Researcher: The target is a YmaF family protein from Bacillota.

Target sequence: MPKKKAVISTKKTSSKKPQRHVHEFEGSTQLAEEGEERHNHRFAGVTGQAIPVGNSHVHEIDLTRTDFFDHFHNLKKIRTGPAISVGNGKHVHFVTGQTTLNDGHVHKFKFATLIQSPLVN

Starting binder: SSSMLEALLELASEVSGGEDGALASFVKWFAQMFSEEEDEEMQQTMAVQFRRILQEFLDDDNDNNDDNENLARLARAFLRAMQRLAQS

Modeller: All structures and shifts in binding here are computed predictions, not measurements.

Researcher: Does D60→A, in a binder loop, weaken or strengthen the grip on the target?

Modeller: It weakens the predicted grip, so the starting design remains the baseline. D60 rests against target K90 and forms a salt bridge with it. Alanine has no charge to offer, which may be why the mutant cannot be placed reliably on the target.

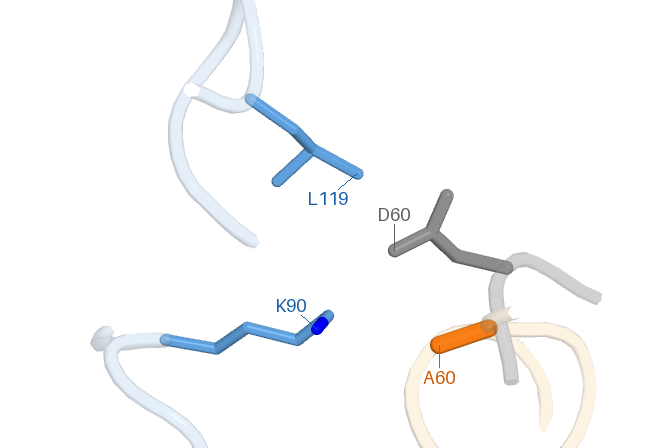
D60→A beside target K90 and L119, with the old side chain gray, the new one orange and target residues blue. Each close-up shows one of several predicted models, with close polar atoms joined by dashes; the text follows the consensus of the predictions, so the two can differ.

Researcher: Which way does F26→M, in helix 2, shift affinity?

Modeller: Downward; predicted affinity drops. The F26 ring lies on a hydrophobic strand surface formed by target I84, V86 and V92. With methionine, no dependable complex emerges. A flexible chain probably covers that patch less well than a flat ring.

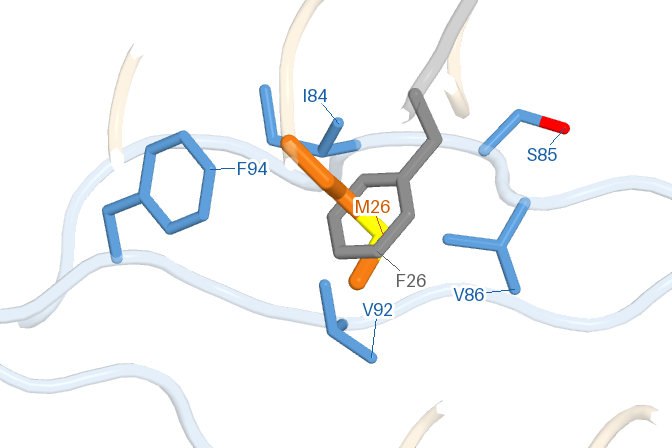
F26→M with target I84, V86, V92 and F94.

Researcher: Can the loop mutant D39→S out-bind the baseline?

Modeller: No, it is predicted to fall short. D39 only grazes target Q30 and L31, yet the smaller, neutral serine leaves the binder's position uncertain. Such faint contacts do not explain the loss.

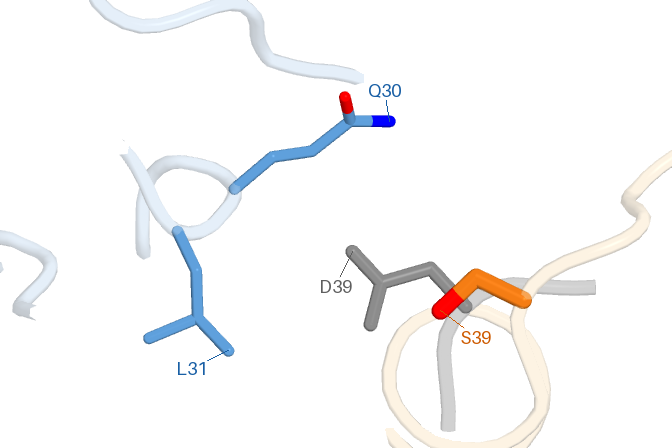
D39→S near target Q30 and L31.

Researcher: Is E37→Q, in the same loop, an upgrade?

Modeller: No, it is a predicted downgrade. E37 forms a salt bridge with target K110, while the mutant has no clear binding arrangement. Glutamine keeps the shape and removes the charge, though this alone does not establish that the charge is needed.

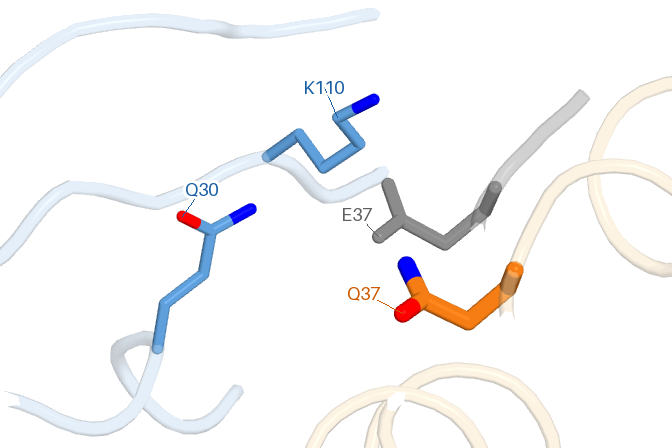
E37→Q overlaid on the baseline pose, with target Q30 and K110.

Researcher: Would ordering L23→Q give me a better binder?

Modeller: No, a worse one is expected. L23, in helix 2, brushes target V86, and with glutamine the docking becomes doubtful. A polar amide may be a poor neighbour for valine, but the original contact is slim evidence.

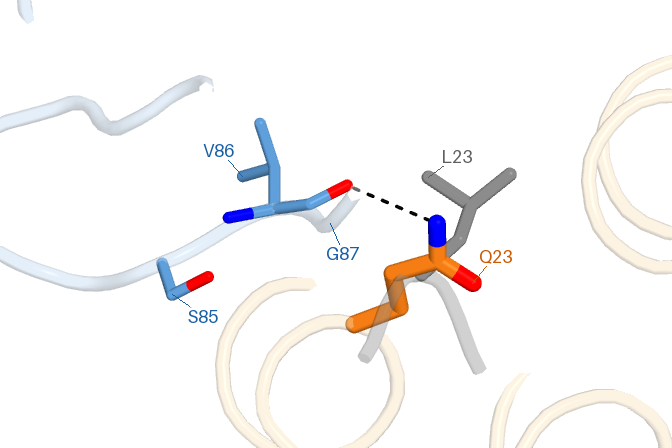
L23→Q beside target S85, V86 and G87.

Researcher: Does Q49→N, in helix 3, loosen or tighten the grip?

Modeller: It tightens the modelled grip and joins the baseline. Q49 hydrogen-bonds to the backbone of target E26 and A112 and leans on target F111. Asparagine, one carbon shorter, keeps just the A112 bond. The gain may come from a less flexible amide fitting that backbone more neatly.

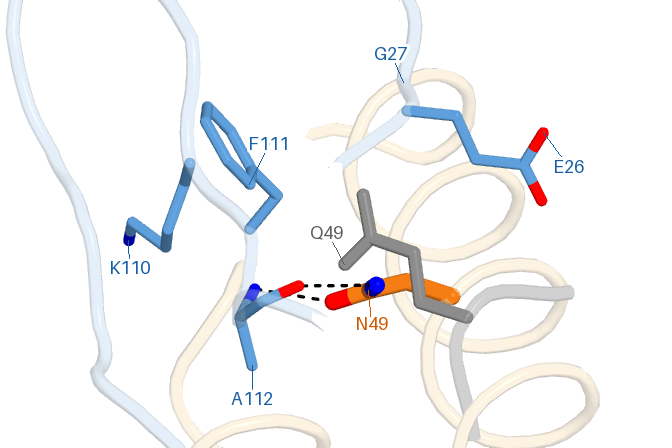
Q49→N with target E26, F111 and A112.

Researcher: In which direction does F57→E, also in helix 3, move affinity?

Modeller: Sharply downward, by prediction. F57 covers target V86, G87, N88 and K90, and its backbone hydrogen-bonds to that lysine. The glutamate mutant finds no convincing fit. A charge complementary to the lysine apparently cannot replace the ring's broad surface.

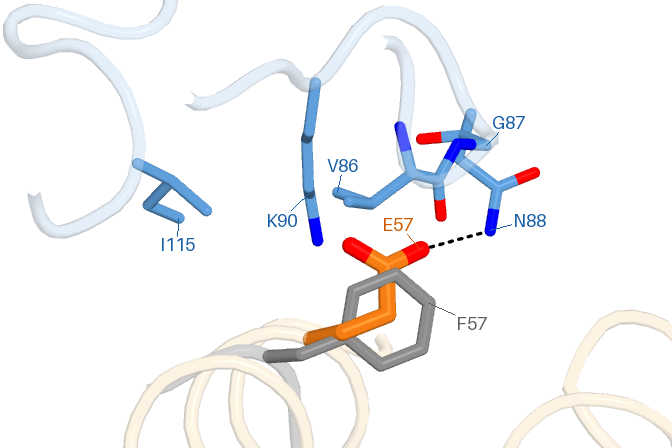
F57→E among target V86, G87, N88 and K90.

Researcher: Can E37→L bind more tightly than the baseline?

Modeller: No, the prediction is a tie, and E37 stays. Leucine gives up the salt bridge and only skims target K110, while binder M46 gains contact with target F111. The bridge therefore seems dispensable here, perhaps because the new packing compensates, and lost charge is an incomplete explanation for the earlier glutamine result.

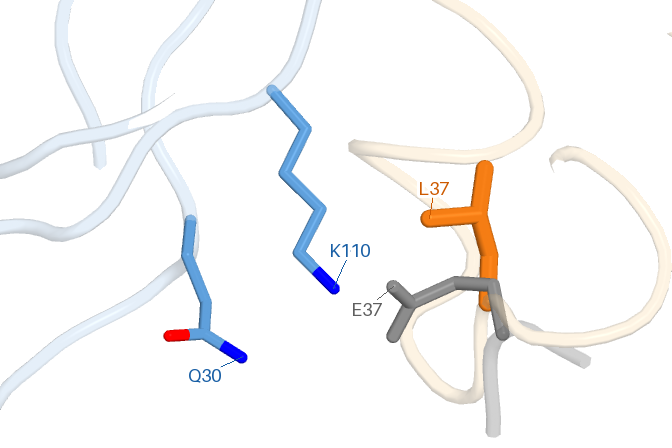
E37→L near target Q30 and K110.

Researcher: Is M42→L, in helix 3, a step up for binding?

Modeller: Yes, it is a computed upgrade, and it is carried forward. Methionine sits against target T29 and Q30; leucine keeps Q30 and trades T29 for target F109. Its branched, nonpolar side chain plausibly suits that aromatic neighbour.

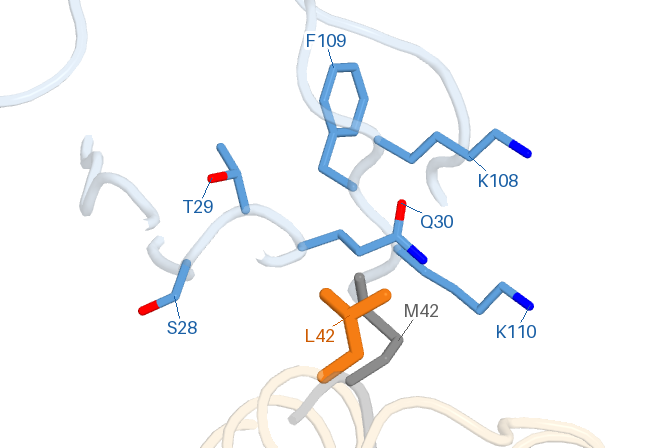
M42→L with target T29, Q30 and F109.

Researcher: Would I get a better binder by ordering A22→L?

Modeller: No, a far worse one is predicted. A22, in helix 2, lightly meets target S85, V86 and G87. With leucine there is no trustworthy placement, which suggests too little room for a bulky residue against this strand.

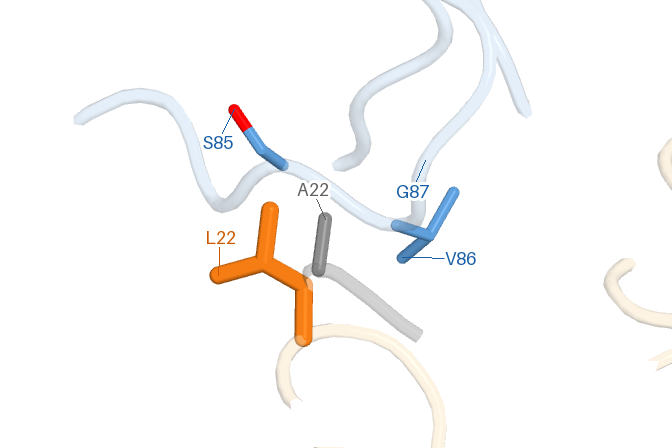
A22→L facing target S85, V86 and G87.

Researcher: Do D39→E, M46→Q, N49→E and F57→L together weaken or strengthen the grip?

Modeller: They greatly weaken the predicted grip. In the current baseline, loop residue D39 touches target Q30. Along helix 3, M46 meets target F94 and K110, N49 contacts target F111 and bonds to the backbone of target E26 and A112, and F57 covers target V86 through N88, plus K90. The mutant's position is unresolved. Lost hydrophobic surface or a charge facing the backbone could matter, but no single change can be blamed.

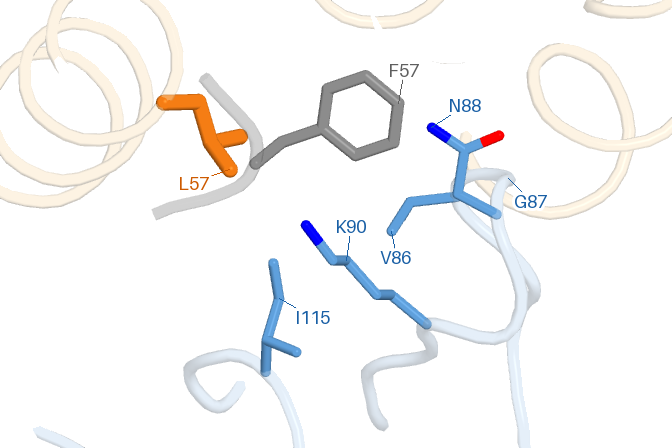
F57→L overlaid on the baseline pose, with target V86, G87, N88 and K90.

Researcher: Where does A7→R, in helix 1, send affinity?

Modeller: Downward; affinity is expected to drop. Neither alanine nor the long, charged arginine keeps contact with the target. Elsewhere, binder T45 gains packing against target S28, so the contacts leave this loss unexplained.

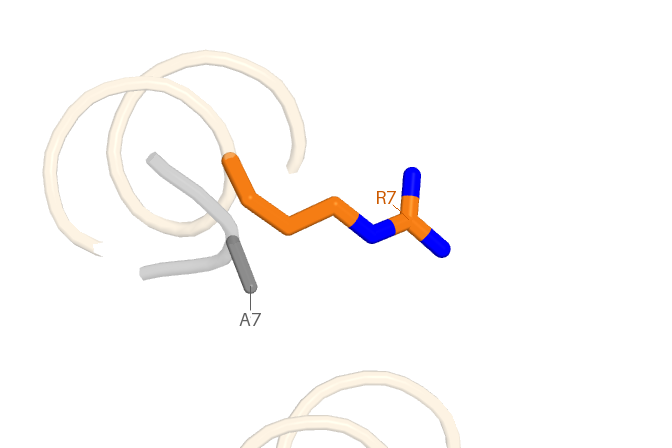
A7→R, with the baseline binder overlaid on the mutant's pose.

Researcher: Can a mutant combining E37→L, D39→E, N49→L and I53→F out-bind the baseline?

Modeller: No, it falls far short in the prediction, with no credible docking. In the baseline loop, E37 pairs with target K110 and D39 touches target Q30. In helix 3, N49 bonds to the target backbone and I53 nestles against target V92, L114 and I115. Leucine cannot make the amide's hydrogen bonds, and phenylalanine may crowd its site, but these effects are not separated.

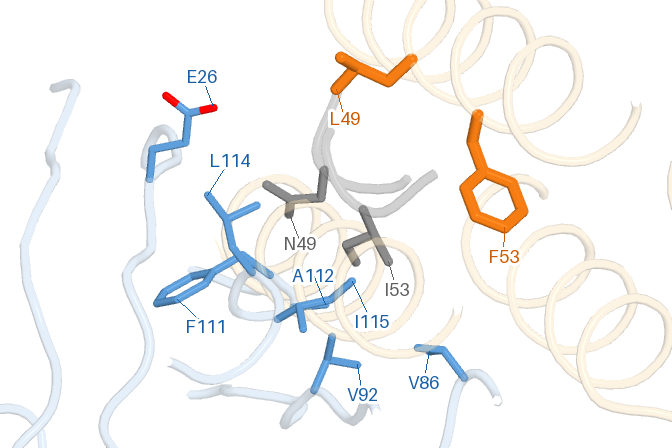
I53→F and N49→L overlaid on the baseline pose, with target E26, V92, A112, L114 and I115.

Researcher: Is A77→I, in helix 4, an upgrade?

Modeller: No, it is modelled as a downgrade. Neither alanine nor the bulkier isoleucine consistently reaches the target. Binder D61 gains a hydrogen bond to target N88, which does not account for the decline.

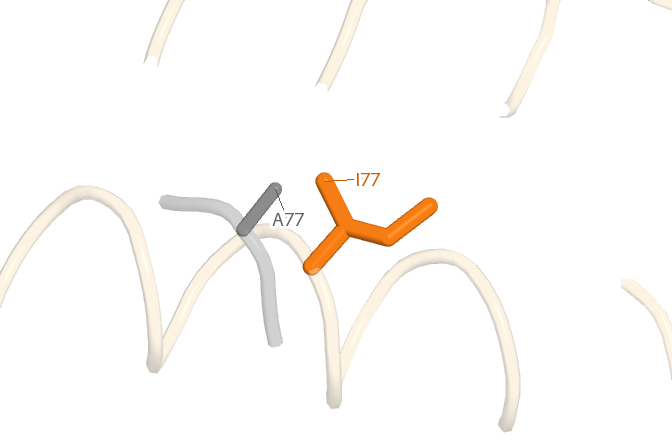
A77→I on the binder, with no target residue near enough to show.

Researcher: Would ordering W29→R, R51→I, E56→Q and D60→E together give me a better binder?

Modeller: Yes, a far better one is predicted, and all four enter the baseline. In helix 2, R29 lies against target I84 and F94 as tryptophan does, presumably using its long carbon stem. In helix 3, position 51 has no lasting target contact either way. Q56 keeps the packing on target L114 and I115 and the bond to the I115 backbone, while removing a negative charge close to target E24. In the loop, E60 retains the salt bridge to target K90 without the packing.

Elsewhere, binder F26, F30 and M33 gain contact with target F94, A112 and K110, respectively, while binder N49 and F57 lose packing against target F111 and K90. Reduced repulsion and closer seating of helix 2 are plausible causes, but the credit belongs to the set.

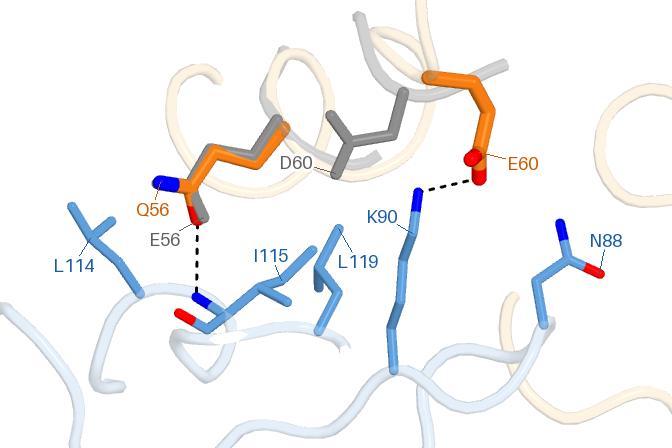
E56→Q and D60→E with target K90, L114 and I115.

Researcher: Does E60→Q weaken or strengthen the hold?

Modeller: It weakens the computed hold. Glutamine rests against target K90 and L119 but loses glutamate's salt bridge to the lysine. Together with the alanine result, this suggests the loop position benefits from a negative charge.

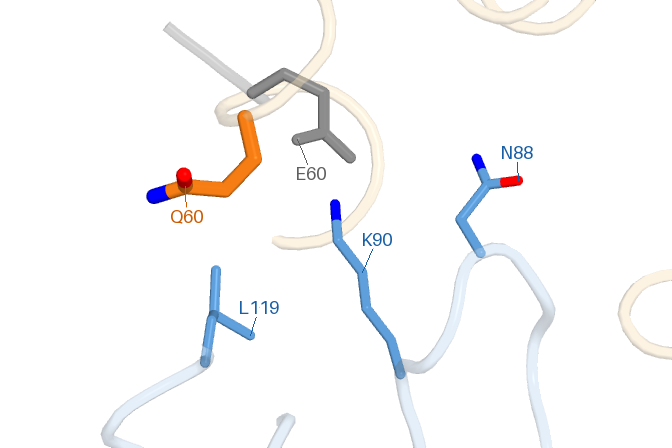
E60→Q beside target N88, K90 and L119.

Researcher: Which way does F30→L, in helix 2, shift affinity?

Modeller: Downward; predicted affinity drops steeply. F30 reaches target A112, whereas leucine meets target F94 instead. Binder I53 gains contact with target I115, but binder D39 loses its hydrogen bond to the backbone of target L31. Leucine may be too short to fill the ring's space.

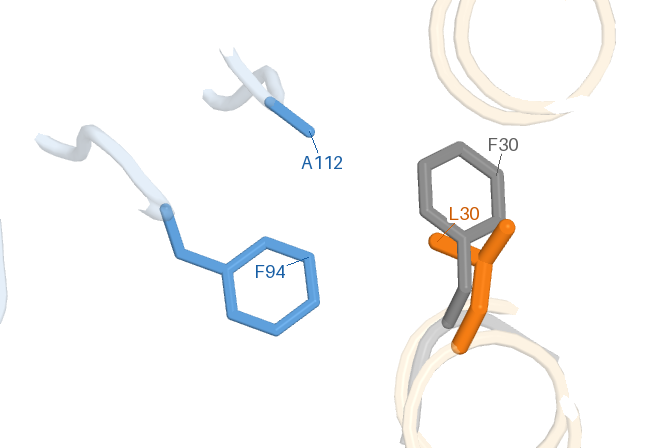
F30→L with target F94 and A112.

Researcher: Can F30→M out-bind the baseline?

Modeller: No, it is predicted to fall far short. Methionine also exchanges target A112 for F94. Binder I53 and F57 pick up target I115 and K90, respectively, while binder F26 loses target I84. Both replacements are hydrophobic, so the ring's size and shape probably matter.

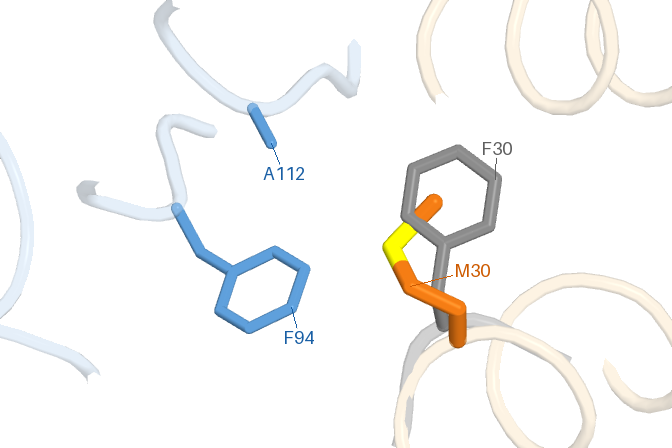
F30→M with target F94 and A112.

Researcher: Which design is best overall?

Modeller: The one carrying W29→R, M42→L, Q49→N, R51→I, E56→Q and D60→E, which is predicted to bind far better than the start.

Final binder: SSSMLEALLELASEVSGGEDGALASFVKRFAQMFSEEEDEELQQTMAVNFIRILQQFLDEDNDNNDDNENLARLARAFLRAMQRLAQS

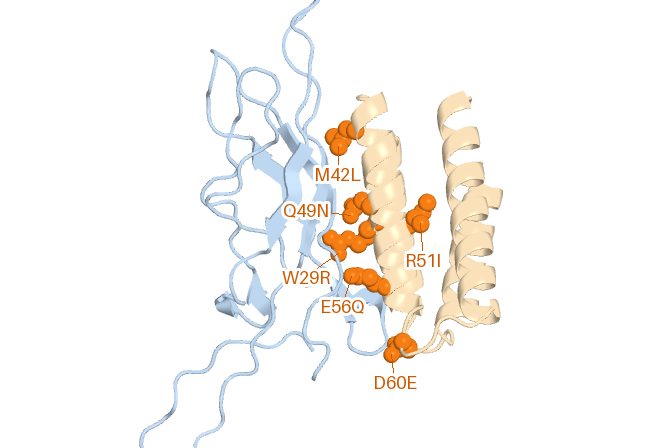
The whole final complex, with the target pale blue, the binder pale orange and the changed side chains as orange spheres.

Researcher: What does this target want from a binder?

Modeller: The predictions favor an interface carried by helices 2 and 3, with phenylalanines at three binder positions: 26 over target I84, V86, V92 and F94, 30 against target A112, and 57 along target V86 through N88. Nearby, they prefer a small residue at binder position 22 and a nonpolar one at 23. Helix 3 does well with leucine at 42, beside target Q30, and a short amide at 49, bonding to the backbone of target A112.

In the binder's loops, they favor an acid at 60 for target K90, aspartate over serine at 39, and glutamate at 37 near target K110, although leucine ties there. Binder R29, I51 and a neutral Q56 near target E24 are supported only as a group with E60.

They argue against replacing the three rings with leaner or charged side chains, adding bulk at 22, or neutralizing 60. Even binder positions away from the interface call for care, since larger residues at 7 and 77 lower predicted binding.